# Tuning a minibinder against a PrcB C-terminal domain-containing protein

Our target is a PrcB C-terminal domain-containing protein from a Gemmatimonadota bacterium.

Target sequence: MICGGMVLALACHRGPEPLAPVLPTERVYYDDGPAFRDSVRMVVEDSATWKRVWARATSTQPSPPPRPEVDFPSEILLVVAAGRMAPGDQIHVDSVGVKGDFFFVVVRTTVECRPLVADVYPLEIVRVRRTGKAVAFAERRDKGANCQ

Starting binder: QQFYPPIFLKKDEDGQLSLKLSIPASDEDGEEIEGLSIEKNFDSKEDLPDAIDGMMDILKKLLKEYEKDPDSSKEDIESIKKHIKLLKKLKKKV

Predicted structure:
Amino acid sequence: MICGGMVLALACHRGPEPLAPVLPTERVYYDDGPAFRDSVRMVVEDSATWKRVWARATSTQPSPPPRPEVDFPSEILLVVAAGRMAPGDQIHVDSVGVKGDFFFVVVRTTVECRPLVADVYPLEIVRVRRTGKAVAFAERRDKGANCQ
Amino acid sequence: QQFYPPIFLKKDEDGQLSLKLSIPASDEDGEEIEGLSIEKNFDSKEDLPDAIDGMMDILKKLLKEYEKDPDSSKEDIESIKKHIKLLKKLKKKV
């Protein structure tokens, strides 16, 4: 290996890049309003926390949708918020891989390089199967089409 | 708020607290890679010792994965160990 350790040197193909097996994720919510103004990386494992997160995530909507049902014995939620970004910027859970006792959650933040004429606050919430493993968030940043 | 580099305590607008640890990663192919982050969220300062324990447990599991992998560098293993020690110091102060 010509790179550093597998988790800290992602281009060394053993870090927190998608690992076999990759677990399926399902988007539960996406919005870029100002509900989560700070960067957040959160695992939601119970209904009480989910109620608070949902109330906050939808707090800027006059008629929020019903809170999606989550079967917490078999599922967890991953909440990723980018904090303050520029128009067009996005965040998403790119993949969830398992290695040993670990969930590696790859979080991709895409920058579009548009003028900061308004703030956006990208937020994604996904569901994934519960395995009891520890979670670490591996951060990726890339440039979108408008940064060319 | 910075306790020890790279460990931070933050409070959001709703009063939720988070303990964050960021471990930098190498930049490759000209792209910035922000590295690995571990974040524990909790409701009050009384839960901080448990949040620190949770973060240490994550790092201990990470260390085991690095030690199993023959491609892991000694520098990365020592970095993980260093951060576990810092969390132990932090727990004694809280």

Every structure and every effect on binding here is a computed prediction, presumably a reasonable guess, but never a measurement.

## Round 1

We begin with p.Ser37Ala and p.Ser73Glu. Binder Ser37, on strand 4, pairs its backbone with target Phe137 and hydrogen-bonds to target Glu139, while Ser73, in a binder loop, has no regular partner.

For this pair, predicted binding is lower, so the starting design remains our template, the best design so far. The variant has no reliable placement on the target. I suspect the missing Ser37 hydroxyl, though either mutation could be responsible.

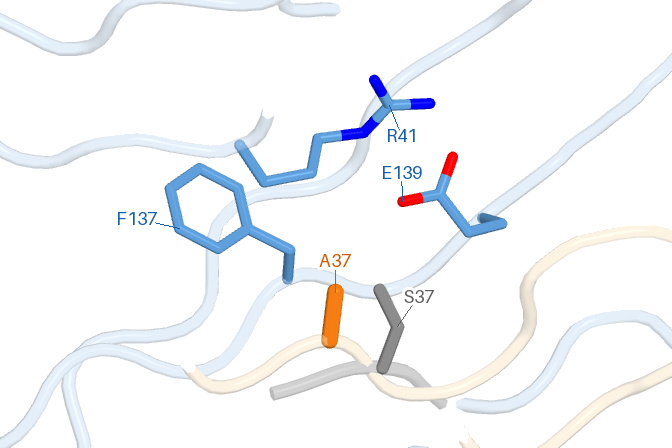
Binder p.Ser37Ala beside target Arg41, Phe137 and Glu139, with the old side chain gray, the new one orange and target residues blue. Only one of the repeated predictions is pictured each time, with dashes for its possible hydrogen bonds; the text follows the consensus of the predictions, so the two can differ.

## Round 2

Next come p.Leu36Lys and p.Tyr66Trp. Binder Leu36, on strand 4, rests against target Ala136. Binder Tyr66, on helix 1, touches target Val7 and hydrogen-bonds to the backbone of target Leu8.

The modelled binding outlook is likely negative, and we keep the template. The new contacts are uncertain. A charge in a nonpolar spot could be costly, but so could the larger ring.

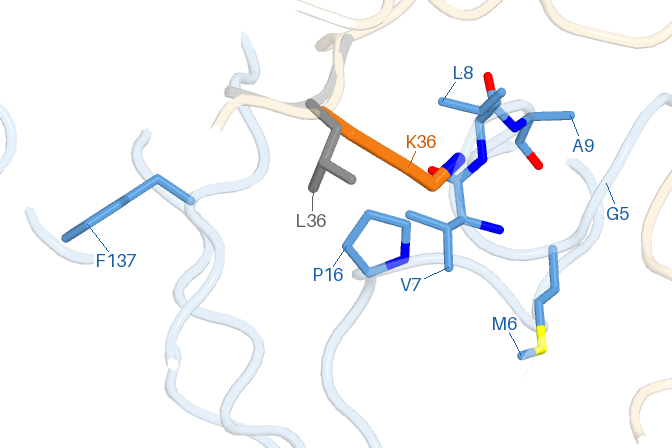
Binder p.Leu36Lys, laid onto the template's pose, near target Met6, Val7, Leu8 and Phe137.

## Round 3

Now consider p.Asp43Asn and p.Leu62Ala. Asp43, in a binder loop, forms a salt bridge with target Arg52. Binder Leu62, on helix 1, lies against target Phe102 and Phe104.

Relative to the template, this variant is predicted to bind worse, and we drop it. No trustworthy arrangement emerges. One mutation removes a charge and the other trims a hydrophobic side chain, so either might loosen the interface.

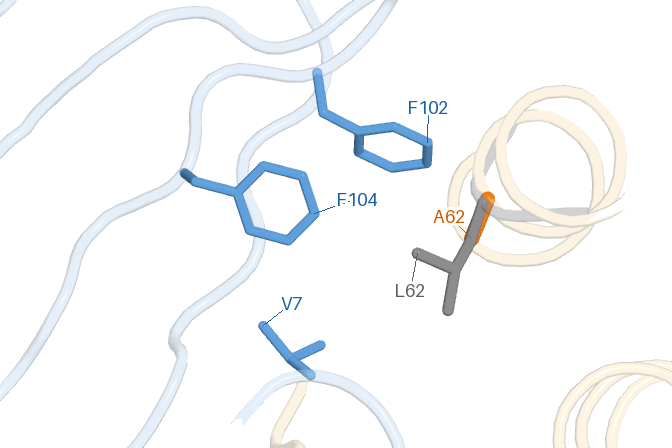
Binder p.Leu62Ala with target Val7, Phe102 and Phe104.

## Round 4

Here we have p.Glu32Gly alone. Glu32 sits in a binder loop and only grazes target Arg141.

The predicted consequence is strengthened binding, and this becomes the template. The binder shifts, Gly32 brushes target Arg140 and Arg141, and binder Tyr66 gains a hydrogen bond to the backbone of target Met6. Glycine offers little contact itself, so its flexibility may let the binder settle more comfortably.

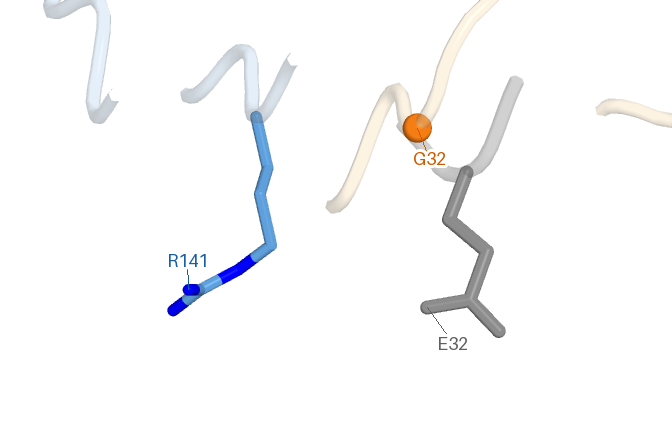
Binder p.Glu32Gly beside target Arg141.

## Round 5

This round combines p.Lys20Met and p.Asn41Val. Binder Lys20, on strand 3, hydrogen-bonds to the backbone of target Ser39. Binder Asn41, on strand 4, leans on target Met42.

If I had to sum up the prediction in a word, it'd be worse, and by a wide margin. The template stays. The complex is too uncertain to inspect. Methionine cannot replace lysine's hydrogen bond, and branched valine may fit poorly, but I can't separate the two.

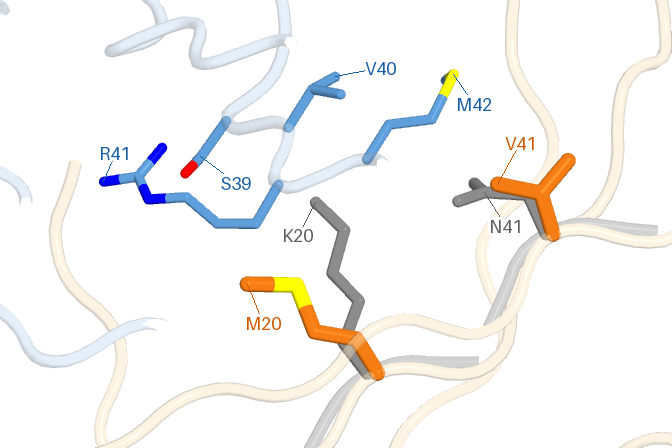
Binder p.Lys20Met and p.Asn41Val with target Ser39, Val40, Arg41 and Met42.

## Round 6

Take p.Glu39Leu with p.Tyr66Phe. Binder Glu39, on strand 4, touches target Val40 and Arg41, hydrogen-bonding to the latter's backbone. Binder Tyr66 now contacts target Met6, Val7 and Leu10, with hydrogen bonds to the backbones of the first two.

For these mutations, expected binding is lower, and neither is kept. The binder finds no convincing position. Both side chains lose their hydrogen-bonding groups, though whether either loss matters is unresolved.

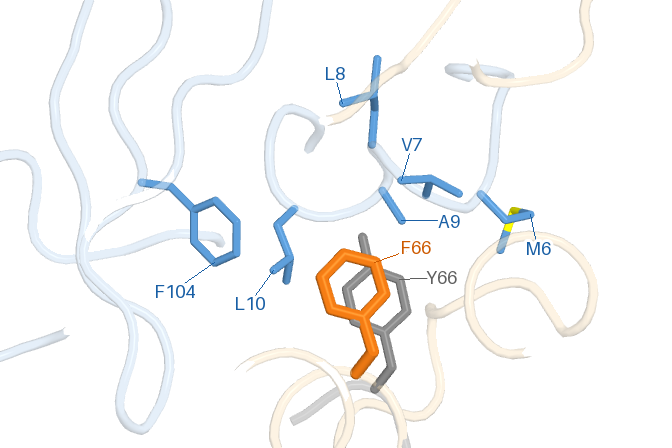
Binder p.Tyr66Phe, laid onto the template's pose, near target Met6, Val7, Leu10 and Phe104.

## Round 7

We turn to p.Glu13Ala and p.Leu62His. Glu13, in a binder loop, makes a salt bridge with target Arg37, and binder Leu62 still meets target Phe102 and Phe104.

The predicted binding outlook is strongly negative, so the template holds. I have no dependable structure to read. My guess is that polar histidine suits the two phenylalanines poorly, although the lost salt bridge may contribute.

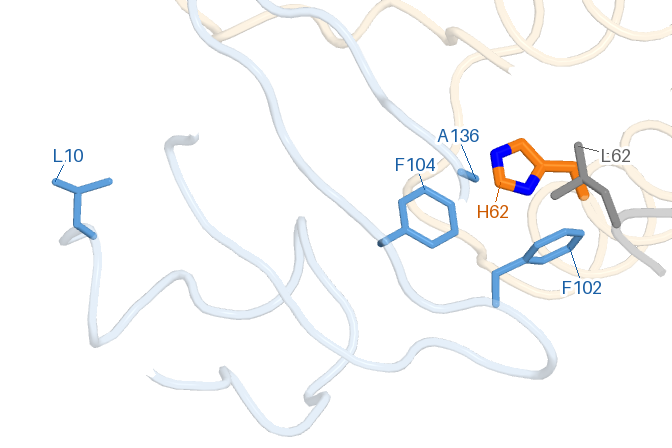
Binder p.Leu62His with target Leu10, Phe102, Phe104 and Ala136.

## Round 8

What about p.Gly30Ile? Gly30 lies in a binder loop and makes no consistent contact with the target.

Relative to the template, this variant is predicted to bind better, and we carry it forward. Ile30 reaches target Leu19, Phe104 and Val106. The binder moves, bringing its Ile33 against target Ala138, while its Leu36 leaves target Val7 and its Tyr66 loses the hydrogen bonds to target Met6 and Val7. Covering a hydrophobic patch apparently outweighs those losses.

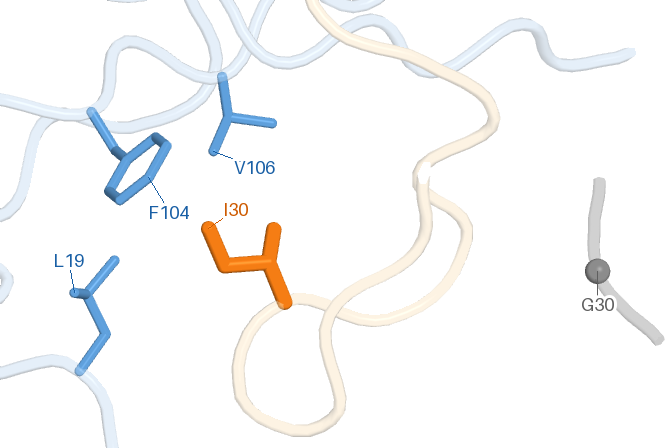
Binder p.Gly30Ile, with the old binder laid onto the new pose, beside target Leu19, Phe104 and Val106.

## Round 9

Next is p.Ser37Trp. Binder Ser37 pairs with the backbone of target Phe137, and both touches and hydrogen-bonds to target Glu139.

The modelled consequence is weakened binding, so serine stays. Trp37 keeps the backbone pairing and spreads across target Arg41, Phe137 and Glu139, but the hydrogen bond to Glu139 disappears. Together with the alanine in round 1, this suggests that a small hydroxyl is worth more here than added surface.

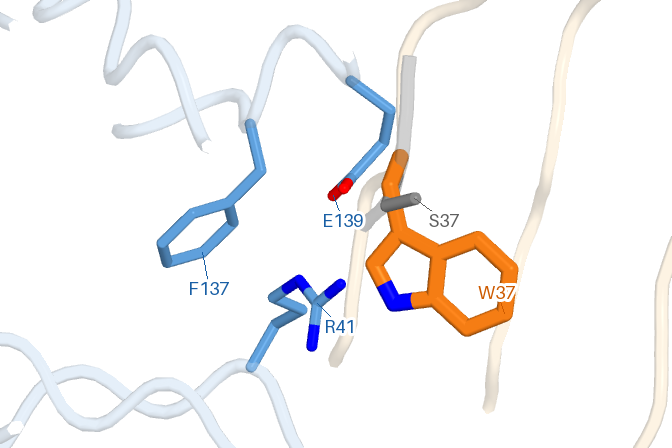
Binder p.Ser37Trp with target Arg41, Phe137 and Glu139.

## Round 10

Now we try p.Glu13Thr. In this template, the binder's loop residue Glu13 only skims target Arg56.

In a word, the prediction is neutral, and we leave the template alone. Thr13 has no lasting contact with the target. In this pose the position seems peripheral, with little to lose.

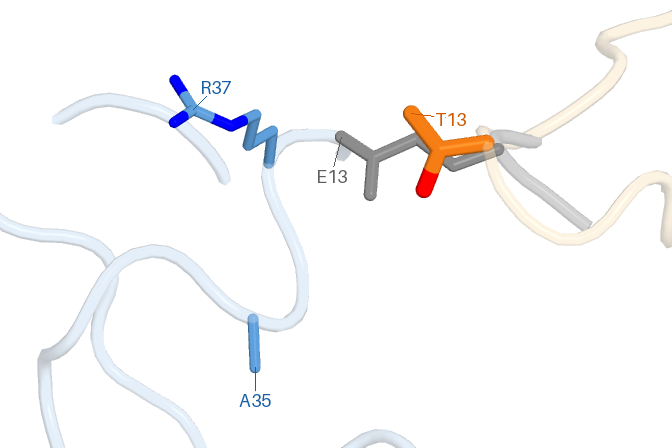
Binder p.Glu13Thr near target Ala35 and Arg37.

## Round 11

Here p.Glu39Leu accompanies p.Asn41His on the binder's strand 4. Glu39 contacts target Val40 and Arg41 and hydrogen-bonds to the Arg41 backbone, while Asn41 sits against target Met42.

For this pair, predicted binding is much lower, and we discard it. No clear binding geometry emerges. Leu39 has now appeared in two setbacks, which makes it a suspect, but it has never been tested alone.

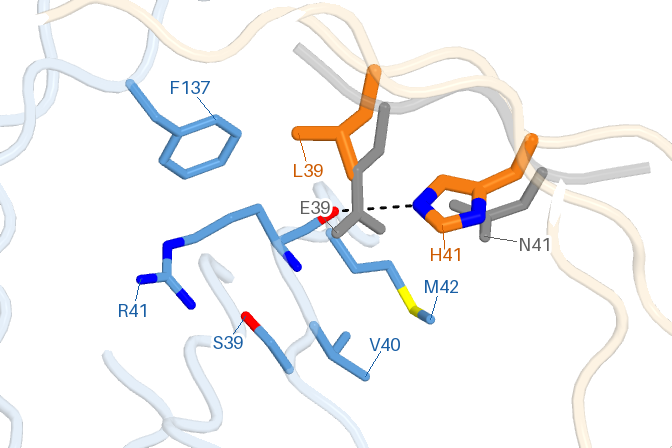
Binder p.Glu39Leu and p.Asn41His with target Val40, Arg41, Met42 and Phe137.

## Round 12

Consider p.Glu39Ala, which shortens that same binder glutamate lying against target Val40 and Arg41.

The computed binding outlook is likely neutral, and the template keeps Glu39. Ala39 still touches target Arg41, and binder Asn41 picks up a hydrogen bond to that residue's backbone, perhaps compensating. Binder Lys20 switches from the backbone of target Ser39 to its side chain. So glutamate seems dispensable, and any trouble with leucine may come from its bulk.

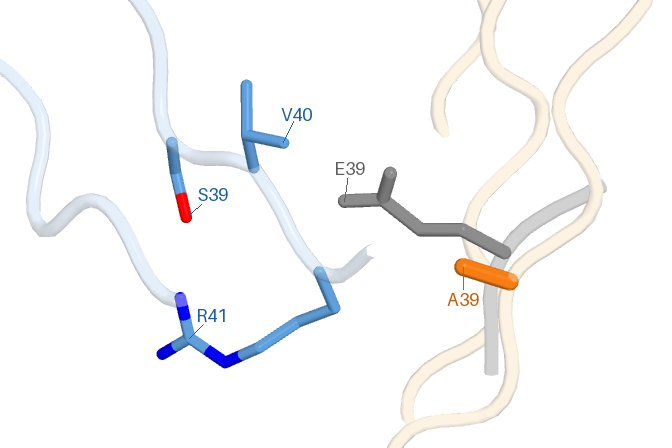
Binder p.Glu39Ala with target Ser39, Val40 and Arg41.

## Round 13

We move to p.Lys20Ala and p.Leu62Phe. Binder Lys20 hydrogen-bonds to the backbone of target Ser39, and binder Leu62 contacts target Phe102 and Phe104.

Relative to the template, this variant is expected to bind worse, so we pass on it. Phe62 keeps both aromatic partners and adds target Ala136, while Ala20 loses touch with the target. Binder Lys10 now bonds to the target's Ser39 backbone, and binder Ile33 reaches target Val106. Losing Lys20, or crowding at position 62, may outweigh these gains.

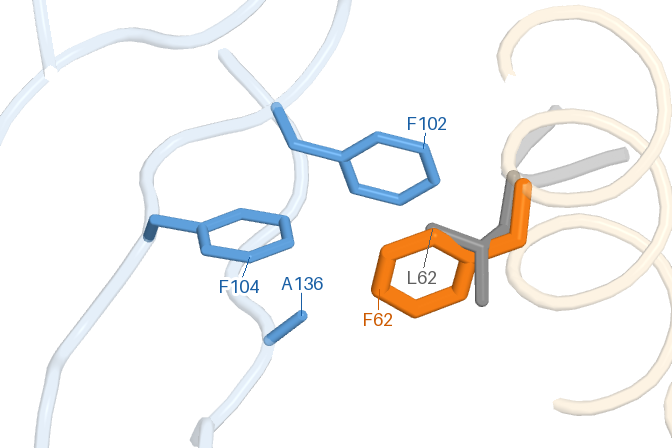
Binder p.Leu62Phe with target Phe102, Phe104 and Ala136.

## Round 14

Both p.Leu62Met and p.Glu65Gln fall on the binder's helix 1. Leu62 faces target Phe102 and Phe104. Glu65 touches target Phe102 and hydrogen-bonds to the backbone of target Asp101, close to that residue's negative charge.

The expected consequence is preserved binding, and the template is unchanged. Met62 contacts only Phe102. Gln65 hydrogen-bonds to the backbones of target Lys99 and Asp101 and rests on target Gly100. Relief from repulsion might offset poorer packing, or both changes might matter little.

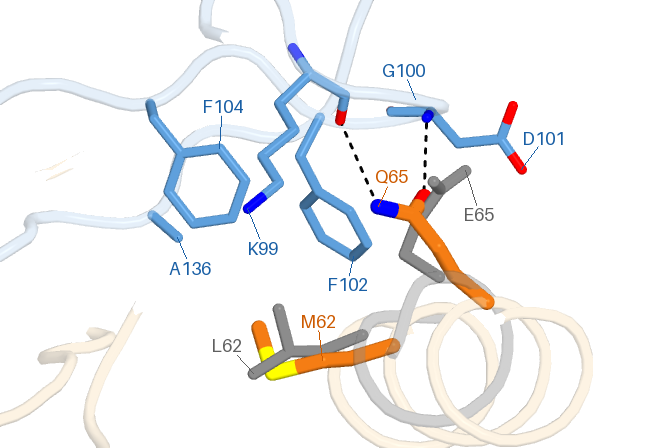
Binder p.Glu65Gln and p.Leu62Met with target Lys99, Gly100, Asp101, Phe102 and Phe104.

## Round 15

Next comes p.Leu36Ile. Binder Leu36, on strand 4, currently lies against target Phe104 and Ala138.

If I had to give this prediction one word, it'd be better, and Ile36 joins the template. It touches only target Ala138, so the contacts don't explain the gain. Possibly isoleucine's preference for strands steadies this segment.

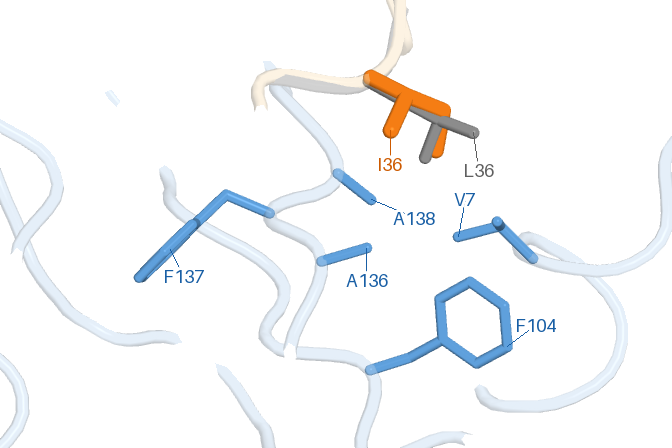
Binder p.Leu36Ile with target Val7, Phe104, Ala136, Phe137 and Ala138.

## Round 16

Now p.Gly35Ser comes with p.Glu65Gln. Binder Gly35, on strand 4, pairs backbones with target Glu139. Binder Glu65 touches target Gly100 and bonds to the backbone of the similarly charged target Asp101.

For this combination, computed binding is higher, and both mutations enter the template. Ser35 keeps the pairing, while Gln65 keeps its neighbors and adds a hydrogen bond to the backbone of target Lys99. Binder Lys10 and Asp69 lose salt bridges to target Asp38 and Lys99, respectively, and binder Ile36 leaves target Ala138. A firmer strand and less repulsion may compensate, but neither mutation is isolated.

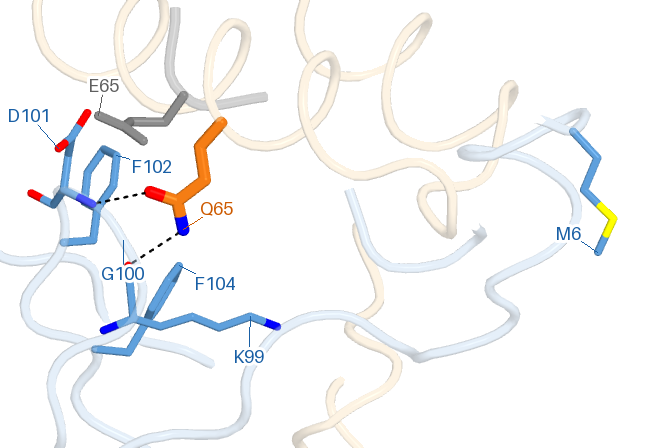
Binder p.Glu65Gln with target Lys99, Gly100, Asp101 and Phe102.

## Round 17

Take p.Glu31Pro with p.Asn41Phe. Glu31, in a binder loop, grazes target Arg140, and binder Asn41 now only just reaches target Met42.

The predicted binding outlook is likely positive, and we keep both. Pro31 still only grazes Arg140, while Phe41 settles against Met42. Binder Lys10 gains a bond to the target's Ser39 backbone, and binder Lys20 moves to that serine's side chain, near the like charge of target Arg41. Binder Glu39 leaves target Val40. Aromatic packing on methionine could help, as could a stiffer loop.

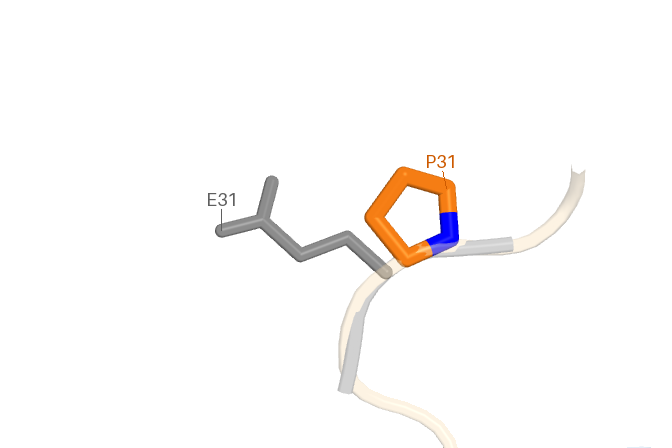
Binder p.Glu31Pro, with no target residue close enough to draw.

## What the predictions favor

The round 17 design is the best overall, with a confidently modelled interface and far better predicted binding than the start. It carries p.Gly30Ile, p.Glu31Pro, p.Glu32Gly, p.Gly35Ser, p.Leu36Ile, p.Asn41Phe and p.Glu65Gln.

Final binder: QQFYPPIFLKKDEDGQLSLKLSIPASDEDIPGIESISIEKFFDSKEDLPDAIDGMMDILKKLLKQYEKDPDSSKEDIESIKKHIKLLKKLKKKV

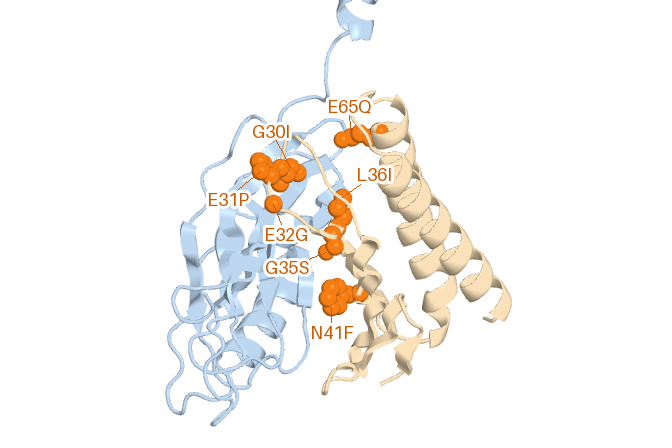
The final complex, with the target pale blue, the binder pale orange and side chains that differ from the start as orange spheres.

So what does this target want? The predictions favor a binder strand paired with the backbone of target Phe137 and Glu139, carrying isoleucine at 36 and a small hydrogen-bonding serine at 37. In the preceding loop, they favor glycine at 32 and a hydrophobic residue at 30 to cover target Leu19, Phe104 and Val106.

Paired mutations give more tentative support to binder leucine at 62 against target Phe102, neutral glutamine at 65 beside target Asp101, phenylalanine at 41 on target Met42, and lysine at 20 reaching target Ser39. Binder Asp12 forms a salt bridge with target Arg56, binder Asp27 and Asp29 do so with target Lys99, and binder Ile58 and Lys61 help cover target Phe102, though none of these is varied.

The predictions argue against replacing binder Ser37. With the caution that paired mutations require, they also disfavor lysine at binder position 36, leucine at 39, valine or histidine at 41, and tiny, polar or aromatic side chains at 62.